Mutational analysis of a nanobody designed against an actinomycete ABM domain

The target was an ABM domain-containing protein from Actinomycetes: MSTERHIAIAQYRVKAGGEEKFKDVLRQHSATLRALGLITERPVEVFLGTERKLEGPFFVEIFEWAGGEEAVGLAHTHPQVTALWETIGELCEPRGGKPMFEFVGVAPLSLS

The starting nanobody (VHH) had the sequence: EVQLVESGGGLVQAGGSLRLSCVASGITIRGIIFAWYRQPPGNERDWVATILGKRTFYADSVKGRFTVSRDNAKNTLYLQMNSLEPEDTATYYCWDYFRLIWGQGTLVTVSS

Structure prediction before any mutation:
């Protein structure tokens, strides 16, 4: 049973002009993951951001996988999810020598 | 435990070719997103290529010379490197977006 990291931070380098379509695809993404039981009830958060020295739309999506590696594995093979990821790939671009999107796994850290 | 093992590196003259392999060990669900990165001596790790389903993406510096592919029956990711240049000298790593893990790396040295 994996207990390492359950929160994903996804970073997307979106092509200029594709922002509205990308937001629609992200709504479908979170709704699909939730309908399939692959993410927890933790609210999915989406941010518009900037990268130092790089111009262009930059989005961040944060969500929590339900059950760690098993949920991630199911997502990576599920036709509805993988079709959305391929669409996301079409709307994104490499930028500044970095890939079109990246995933980072994190866990809460208490500093109290 | 899941591990990615890169192989196929070595010494090659400029203009030559190499094919790198990345084999996932253990019983795992094959993800649809993998990447190759490289770390030149004394430098940071740089993105090289990504495969997402049937789509491929390349850094500008390797576009037209490198081809990423996968063989699901062998559980293997490949990087075909042609027209190699001394600037391609680096340790090459595969990255599994599914498990967020790196391989051990394979050294490619391109001599002039």
């Amino acid at each position: 049973m994996s207990t390492e990291r359950h929160i994903a931070i996804a970073q997307y380098r979106v092509k200029a002009g594709g922002e509205e379509k990308f937001k629609d695809v992200l709504r479908q993404h979170s709704a699909t993951l939730r309908a399939l039981g692959l993410i927890t009830e933790r609210p999915v958060e989406v941010f518009l951001g900037t990268e130092r020295k790089l111009e262009g739309p930059f989005f961040v999506e944060i969500f929590e996988w339900a059950g760690g590696e098993e949920a991630v594995g199911l997502a990576h093979t599920h036709p509805q999810v993988t079709a959305l990821w391929e669409t996301i790939g079409e709307l994104c671009e490499p930028r500044g020598g970095k890939p079109m999107f990246e995933f980072v796994g994190v866990a809460p850290l208490s500093l109290s | 435990e899941v591990q990615l093992v890169e192989s196929g590196g070595g010494l090659v003259q400029a203009g030559g070719s190499l094919r790198l392999s990345c084999v996932a060990s253990g019983i795992t669900i094959r993800g649809i997103i993998f990447a190759w990165y490289r770390q030149p001596p004394g430098n940071e790790r740089d993105w090289v290529a990504t495969i997402l389903g049937k789509r491929t993406f390349y850094a500008d510096s390797v576009k037209g010379r490198f081809t990423v592919s996968r063989d699901n029956a062998k559980n293997t990711l490949y990087l075909q490197m042609n027209s190699l240049e001394p600037e391609d000298t680096a340790t090459y790593y595969c990255w599994d977006y599914f498990r967020l893990i790196w391989g051990q790396g394979t050294l490619v040295t391109v001599s002039s």

The site combined a helical region of the target (V72, G73, H76, T82, W85, E86, G89, E90), a strand (F101, F103 to G105) and loop residues, including W65 and P94 to M100. All three of the binder's CDRs met this surface, as did its framework residue W47. Residues are numbered sequentially along each chain, not by an antibody scheme, and all mutations were in the binder. Every structure and binding outcome below was computed rather than measured. Each design was compared with the parent sequence, the best obtained up to that point.

1. The first design combined I32->L in CDR1, where isoleucine lay against target T82 and W85, with L100->V in CDR3, where leucine met target F103. These swaps left a weaker predicted binder, and the parent was kept. L32 turned to target H76, while V100 had no lasting partner. Both changes were conservative, but each gave up an aromatic contact, which may explain the loss.

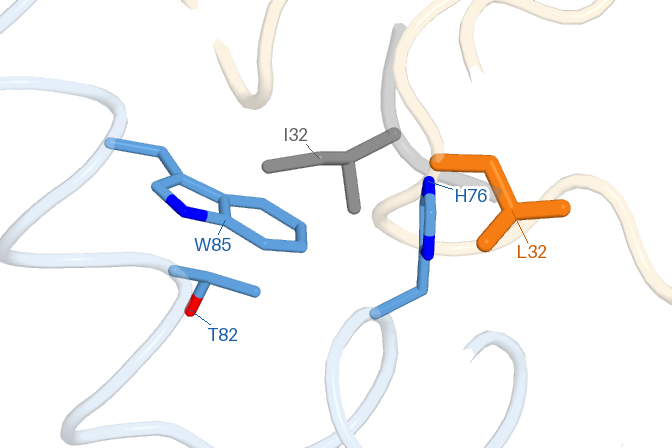
I32->L near target H76, T82 and W85, with the old side chain gray, the new one orange and target residues blue. The close-ups each come from a single predicted structure, whose polar contacts are dashed; the text follows the consensus of the predictions, so the two can differ.

2. I33->F, F98->A and R99->S altered, respectively, a contact with target F101, packing on target E69, V72, G73 and H76, and a salt bridge to E69. On balance, predicted binding was unaffected, and the parent stood. F33 reached both H76 and F101, A98 kept only H76, and S99 disengaged. Binder Y97 also lost its hold on F101. The larger residue at 33 may have offset these losses.

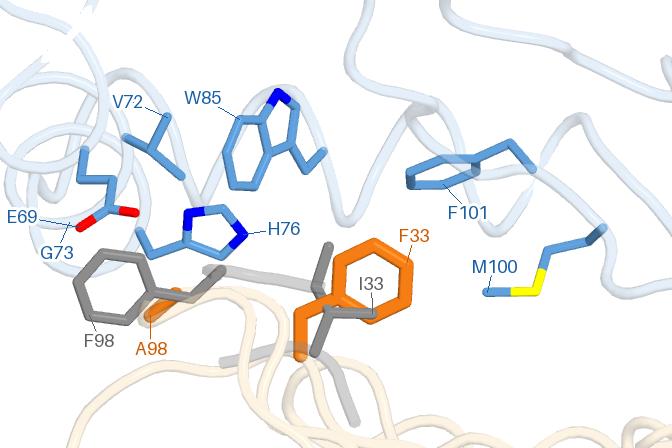
F98->A and I33->F among target V72, H76, W85 and F101.

3. R55->L replaced a CDR2 arginine that packed on target E90 and formed a salt bridge with it. The binder ended up binding better in the model and became the parent. L55 lay along target E86, G89 and E90, and binder Y97 gained target P99. An exposed salt bridge often contributes little, and covering the helix beside G89, which has no side chain, was probably worth more.

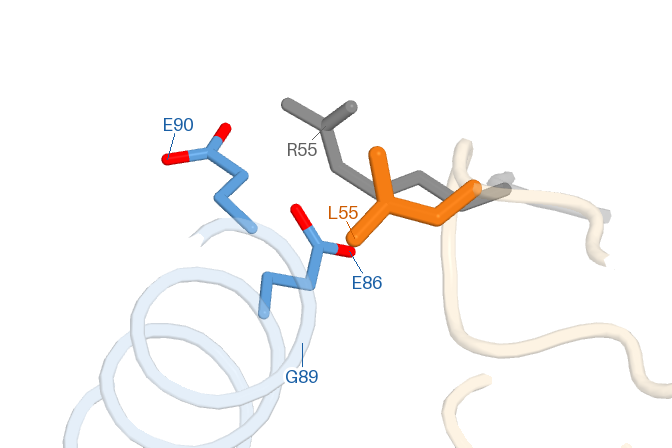
R55->L beside target E86, G89 and E90.

4. G31->K, F57->R and R99->Y came next. G31 had grazed target H76 and T82, F57 rested on target G89, P94 and M100, and R99 only brushed the helix around target V72. The computed result was parity with the parent, which was retained. K31 stayed peripheral and Y99 met target E69. R57 kept P94 and M100 and hydrogen-bonded to the target backbone at G89 and C92, but repulsion from nearby target K15 may have cancelled any benefit.

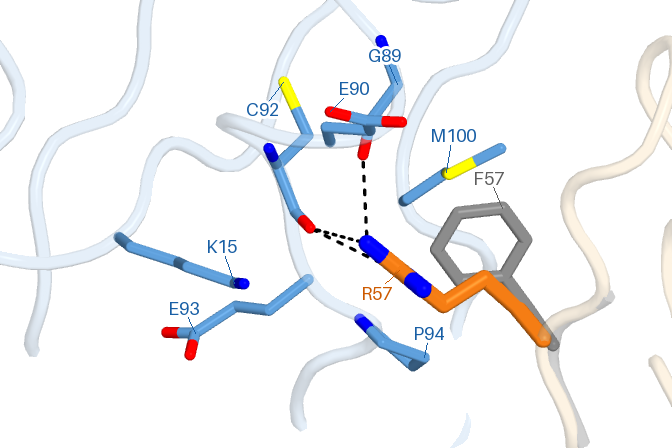
F57->R with target K15, G89, C92, P94 and M100.

5. L55->W enlarged the residue covering target E86, G89 and E90, and D96->T replaced one that scarcely reached target H76. According to the model, the pair greatly diminished binding, so it was discarded. The binder shifted, W55 packed and hydrogen-bonded only at E86, and T96 made no stable contact. The indole may have been too bulky here, although D96->T could also have been responsible.

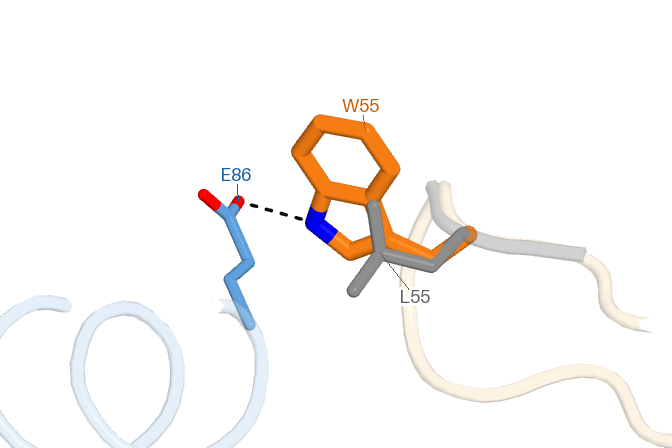
L55->W at target E86, with the old binder superposed on the new pose.

6. G31->N, F34->L and F98->M changed a glycine skimming target H76 and T82, a phenylalanine without steady target contact, and another packed on target V72, W85 and F103. Swapping these in gave a stronger predicted binder, and all three were carried forward. N31 packed on T82, L34 stayed clear of the target, and M98 touched target W65, H76, W85 and F103. Flexible methionine plausibly suited this aromatic cluster, though its contribution was not isolated.

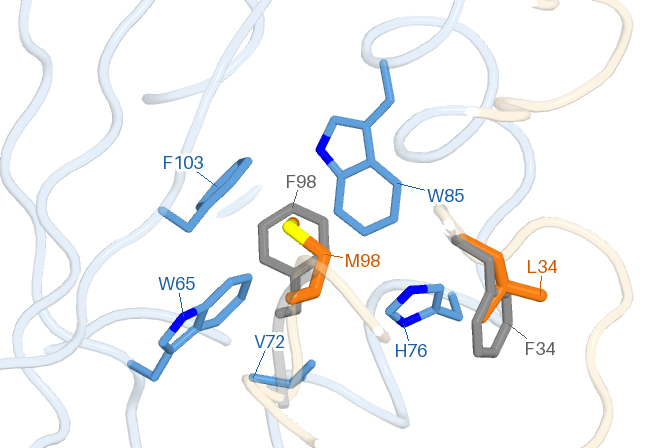
F98->M and F34->L, with target W65, V72, H76, W85 and F103.

7. Y97->H replaced a ring lying along target P99 and F101 to F103, and M98->Q replaced the methionine in the aromatic cluster. The net prediction was poorer binding, and neither was kept. H97 hydrogen-bonded to the F101 backbone but lost P99, while Q98 hydrogen-bonded to target H76 but lost target W65. The new bonds apparently did not repay the loss of nonpolar packing.

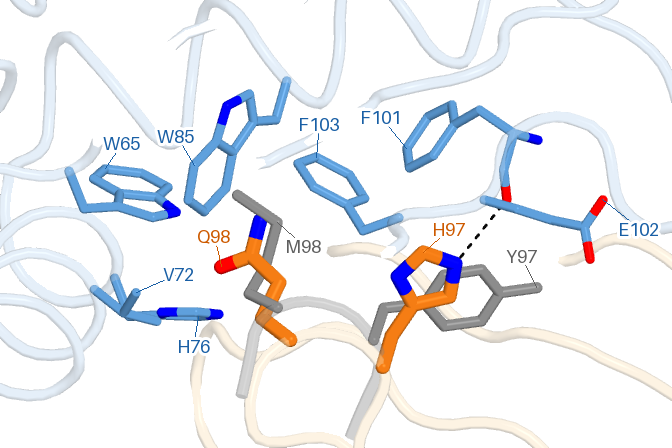
M98->Q and Y97->H among target W65, H76, W85, F101 and F103.

8. N31->T, T50->R and K54->R altered residues that packed on target T82, packed on target M100, and made a backbone hydrogen bond to target E86, respectively. The binder ended up far worse in the prediction, and the parent remained. The pose shifted, with T31 moving to target G73 and R54 hardly touching the target. R50 bonded to the backbone of target F101, but its length may have displaced the binder.

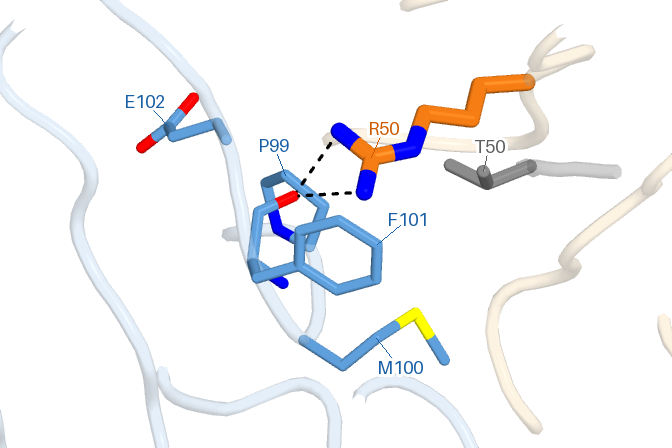
T50->R near target P99, M100, F101 and E102.

9. L55->Q, Y97->F and R99->N changed the leucine on target E86, G89 and E90, the tyrosine on the target strand, and an arginine barely reaching target H76. The computed result was a loss relative to the parent, which was unchanged. Q55 hydrogen-bonded to the helix backbone but packed only on G89, F97 lost target F103, and N99 remained marginal. Reduced packing at 55 or 97 was a plausible cause.

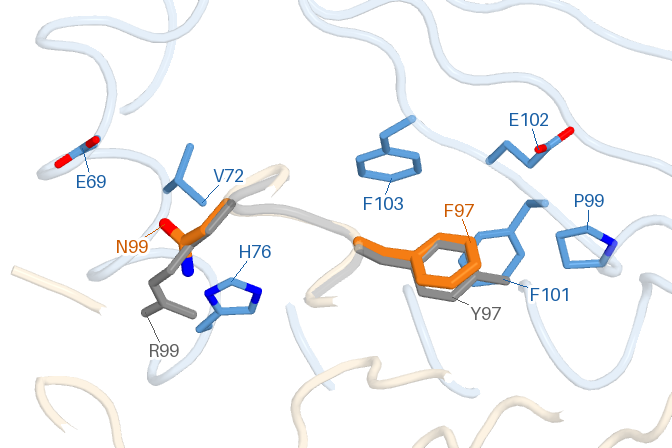
Y97->F and R99->N with target V72, H76, P99, F101 and F103.

10. T50->R was combined with G53->Y and Y97->Q. T50 had touched target M100, G53 had grazed target E86, and Y97 had spanned target P99 and F101 to F103. The model indicated greatly diminished binding, and the design was dropped. R50 again bonded to the F101 backbone, while Q97 lost P99 and F101. Y53 packed on target T82, W85 and E86 as binder L52 lost the latter two, suggesting crowding in CDR2.

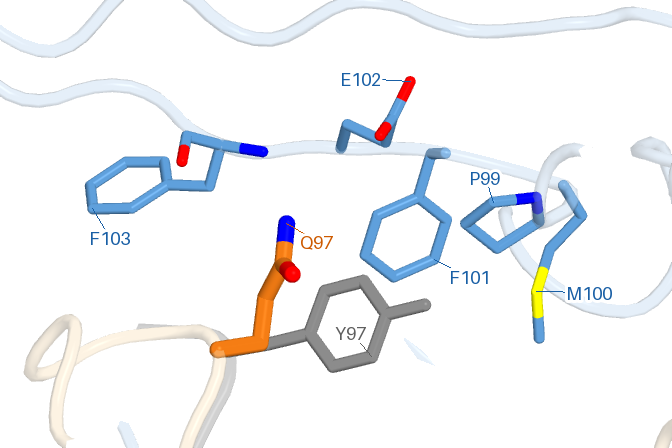
Y97->Q along target P99 to F103.

11. N31->Y, Y97->L and R99->S replaced the asparagine on target T82, the tyrosine on the target strand, and the arginine skirting target H76. These substitutions left a weaker predicted binder and were not retained. Y31 added target T77 and S99 stayed marginal. L97 held target F101 and F103 but not P99 or E102, so a smaller footprint on the strand may have been the cost.

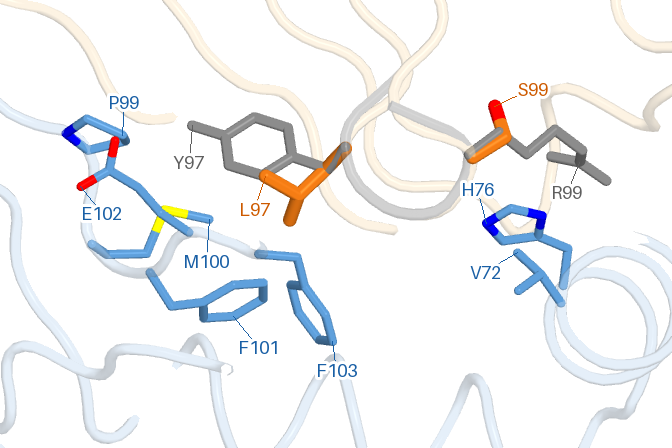
Y97->L and R99->S with target V72, H76, P99, F101 and F103.

12. I32->A and I33->M changed adjacent CDR1 residues, then touching target H76 and F101, respectively. The overall prediction was improved binding, and this became the parent. A32 largely withdrew from H76, which binder R99 now contacted, and M33 reached target W85 and F103 as well as F101. The longer, unbranched side chain probably filled space between the helix and the strand, perhaps helped by its smaller neighbor.

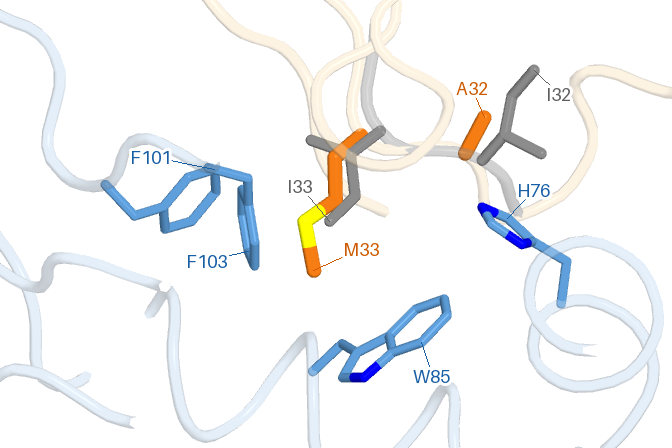
I33->M and I32->A beside target H76, W85, F101 and F103.

13. N31->G removed a side chain that now hydrogen-bonded to the backbone of target H76 and packed on target T82, while A32->R enlarged a residue just touching H76. The binder ended up with much weaker modelled binding, and the parent was kept. G31 barely reached either partner. R32 packed on H76, while binder R99 left it for a salt bridge with target E69. Losing the asparagine's contacts, crowding H76, or both could account for this.

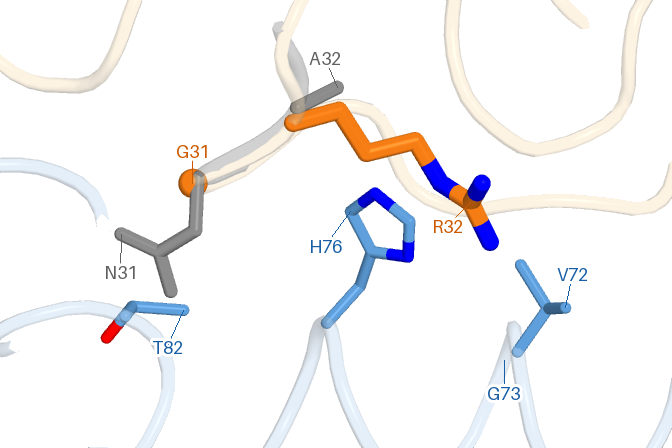
N31->G and A32->R near target V72, G73, H76 and T82.

14. F57->W enlarged the CDR2 ring resting on target P94 and M100. The computed result was parity, so phenylalanine stayed. W57 kept both contacts and added target G89, but binder K54 lost its backbone hydrogen bond to target E86. The position seemed to accommodate a larger ring without profiting from it.

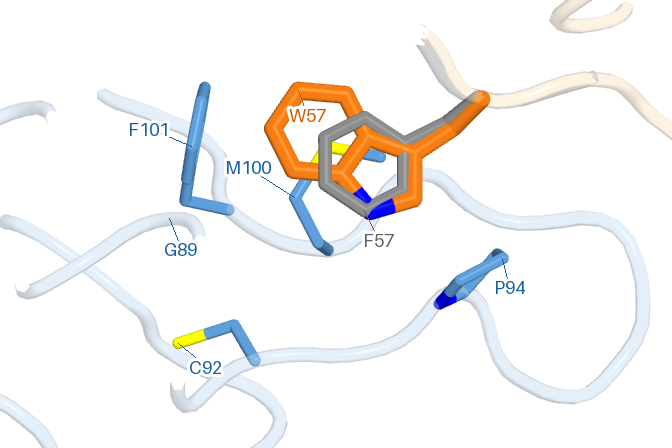
F57->W against target G89, P94 and M100.

15. L55->K and L100->Q replaced leucines packed on target E86, G89 and E90 and on target F103 and V104, respectively. By the model's estimate they diminished binding, and both were rejected. K55 formed no salt bridge despite the nearby glutamates, and only grazed E90. Q100 lost F103 and hydrogen-bonded to the backbone of target G105. Lost packing at either position probably outweighed that bond.

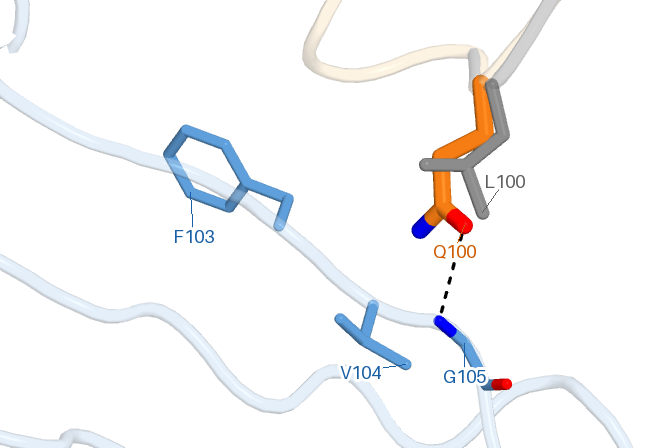
L100->Q beside target F103, V104 and G105.

16. Y97->F removed the hydroxyl from the ring on target P99, F101 and F103, and R99->V replaced the arginine on target H76. Swapping them in produced a weaker predicted binder, leaving the parent in place. F97 kept its contacts and added target E102, while V99 moved to target E69. The contacts did not clearly explain the loss.

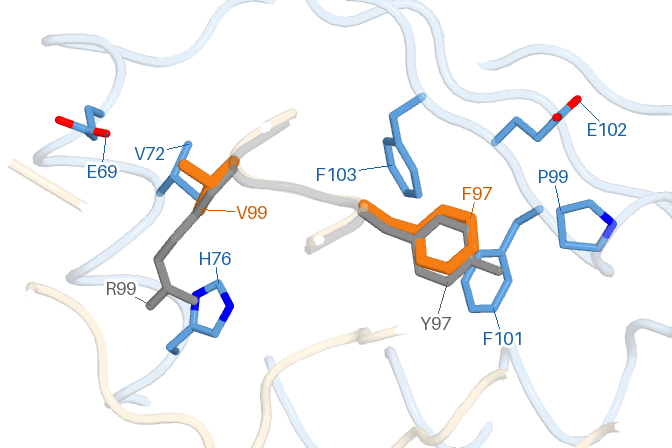
Y97->F and R99->V with target E69, H76, P99, F101 and F103.

17. L55->N and M98->L changed the leucine on the target helix and the methionine among target W65, H76, W85 and F103. Taken together, they left predicted binding unaffected, and the parent was retained. L98 kept all of these partners except W65, suggesting that another aliphatic residue could serve. N55 barely touched target E86 and E90, and the contacts did not show why this was tolerated.

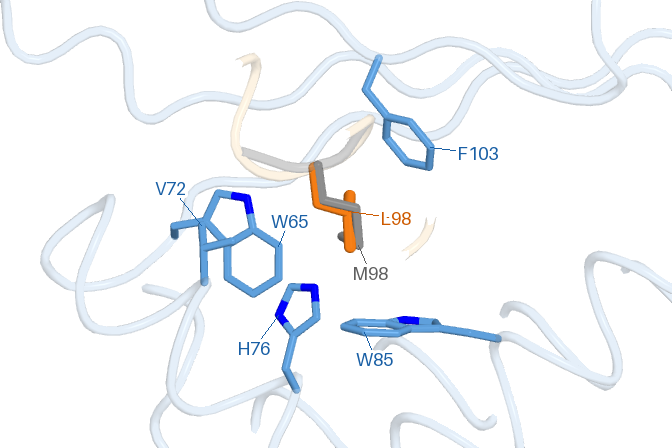
M98->L among target W65, H76, W85 and F103.

18. M33->V, G53->Y and R99->S replaced the methionine on target W85, F101 and F103, the glycine near target E86, and the arginine on target H76. The binder ended up far poorer in the calculation, and none was adopted. V33 lost its aromatic partners and S99 disengaged. Y53 again occupied target T82, W85 and E86, while binder N31 lost T82 and binder L52 lost W85. An unfilled space at 33 and crowding at 53 probably both contributed.

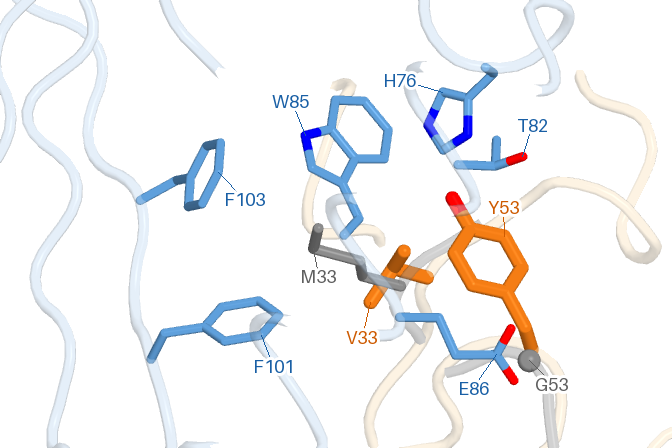
M33->V and G53->Y with target T82, W85, E86, F101 and F103.

19. L52->A, Y97->R and M98->S replaced the leucine on target W85, E86 and F101, the tyrosine on the target strand, and the methionine in the aromatic cluster. The computed result was a large loss, and the parent stood. The pose shifted, A52 kept only W85, and S98 left the cluster. R97 formed a salt bridge with target E102, which apparently could not replace so much hydrophobic packing.

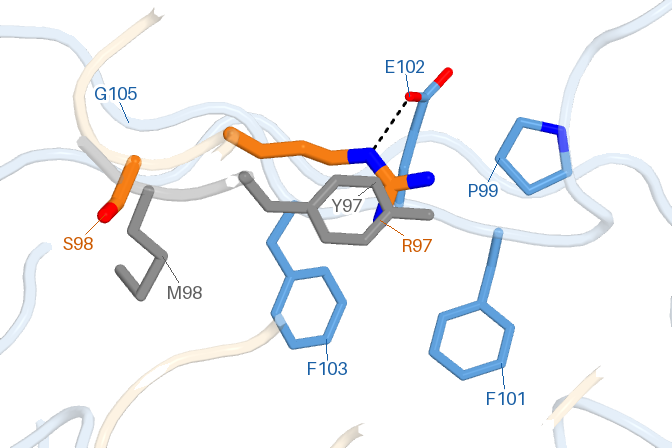
Y97->R and M98->S near target F101, E102, F103 and G105, with the old binder superposed on the new pose.

Design 12 was the best overall, with a confidently modelled interface and far better predicted binding than the start. It carried G31->N, I32->A, I33->M, F34->L, R55->L and F98->M, giving the sequence: EVQLVESGGGLVQAGGSLRLSCVASGITIRNAMLAWYRQPPGNERDWVATILGKLTFYADSVKGRFTVSRDNAKNTLYLQMNSLEPEDTATYYCWDYMRLIWGQGTLVTVSS

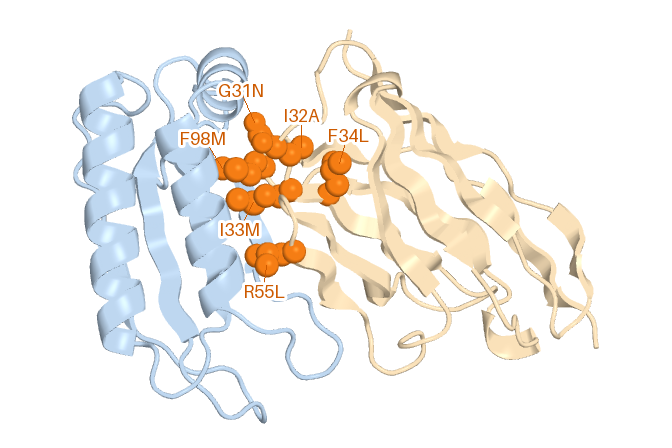
The final complex, with the target pale blue, the binder pale orange and side chains that differ from the start shown as orange spheres.

The predictions favored a binder that covered the target's aromatic residues W85, F101 and F103 with hydrophobic side chains. Methionine suited binder positions 33 and 98, with leucine a possible alternative at 98, and binder L52 and L100 completed this packing. Tyrosine was preferred at 97, since every design replacing it fared worse, although always alongside other mutations. Around this core, the models favored asparagine at 31 against target H76 and T82, a small residue at 32, and leucine over arginine at 55 beside target G89. Binder W47 and F57 covered the target loop from P94 to M100, and tryptophan served equally at 57.

The predictions disfavored designs with arginine at 32 or 50, tyrosine at 53 or tryptophan at 55, and those that made the hydrophobic core more polar. Because most mutations were made in groups, these assignments remain inferences. Across the series, new hydrogen bonds and salt bridges seldom made up for lost packing in the modelled interface.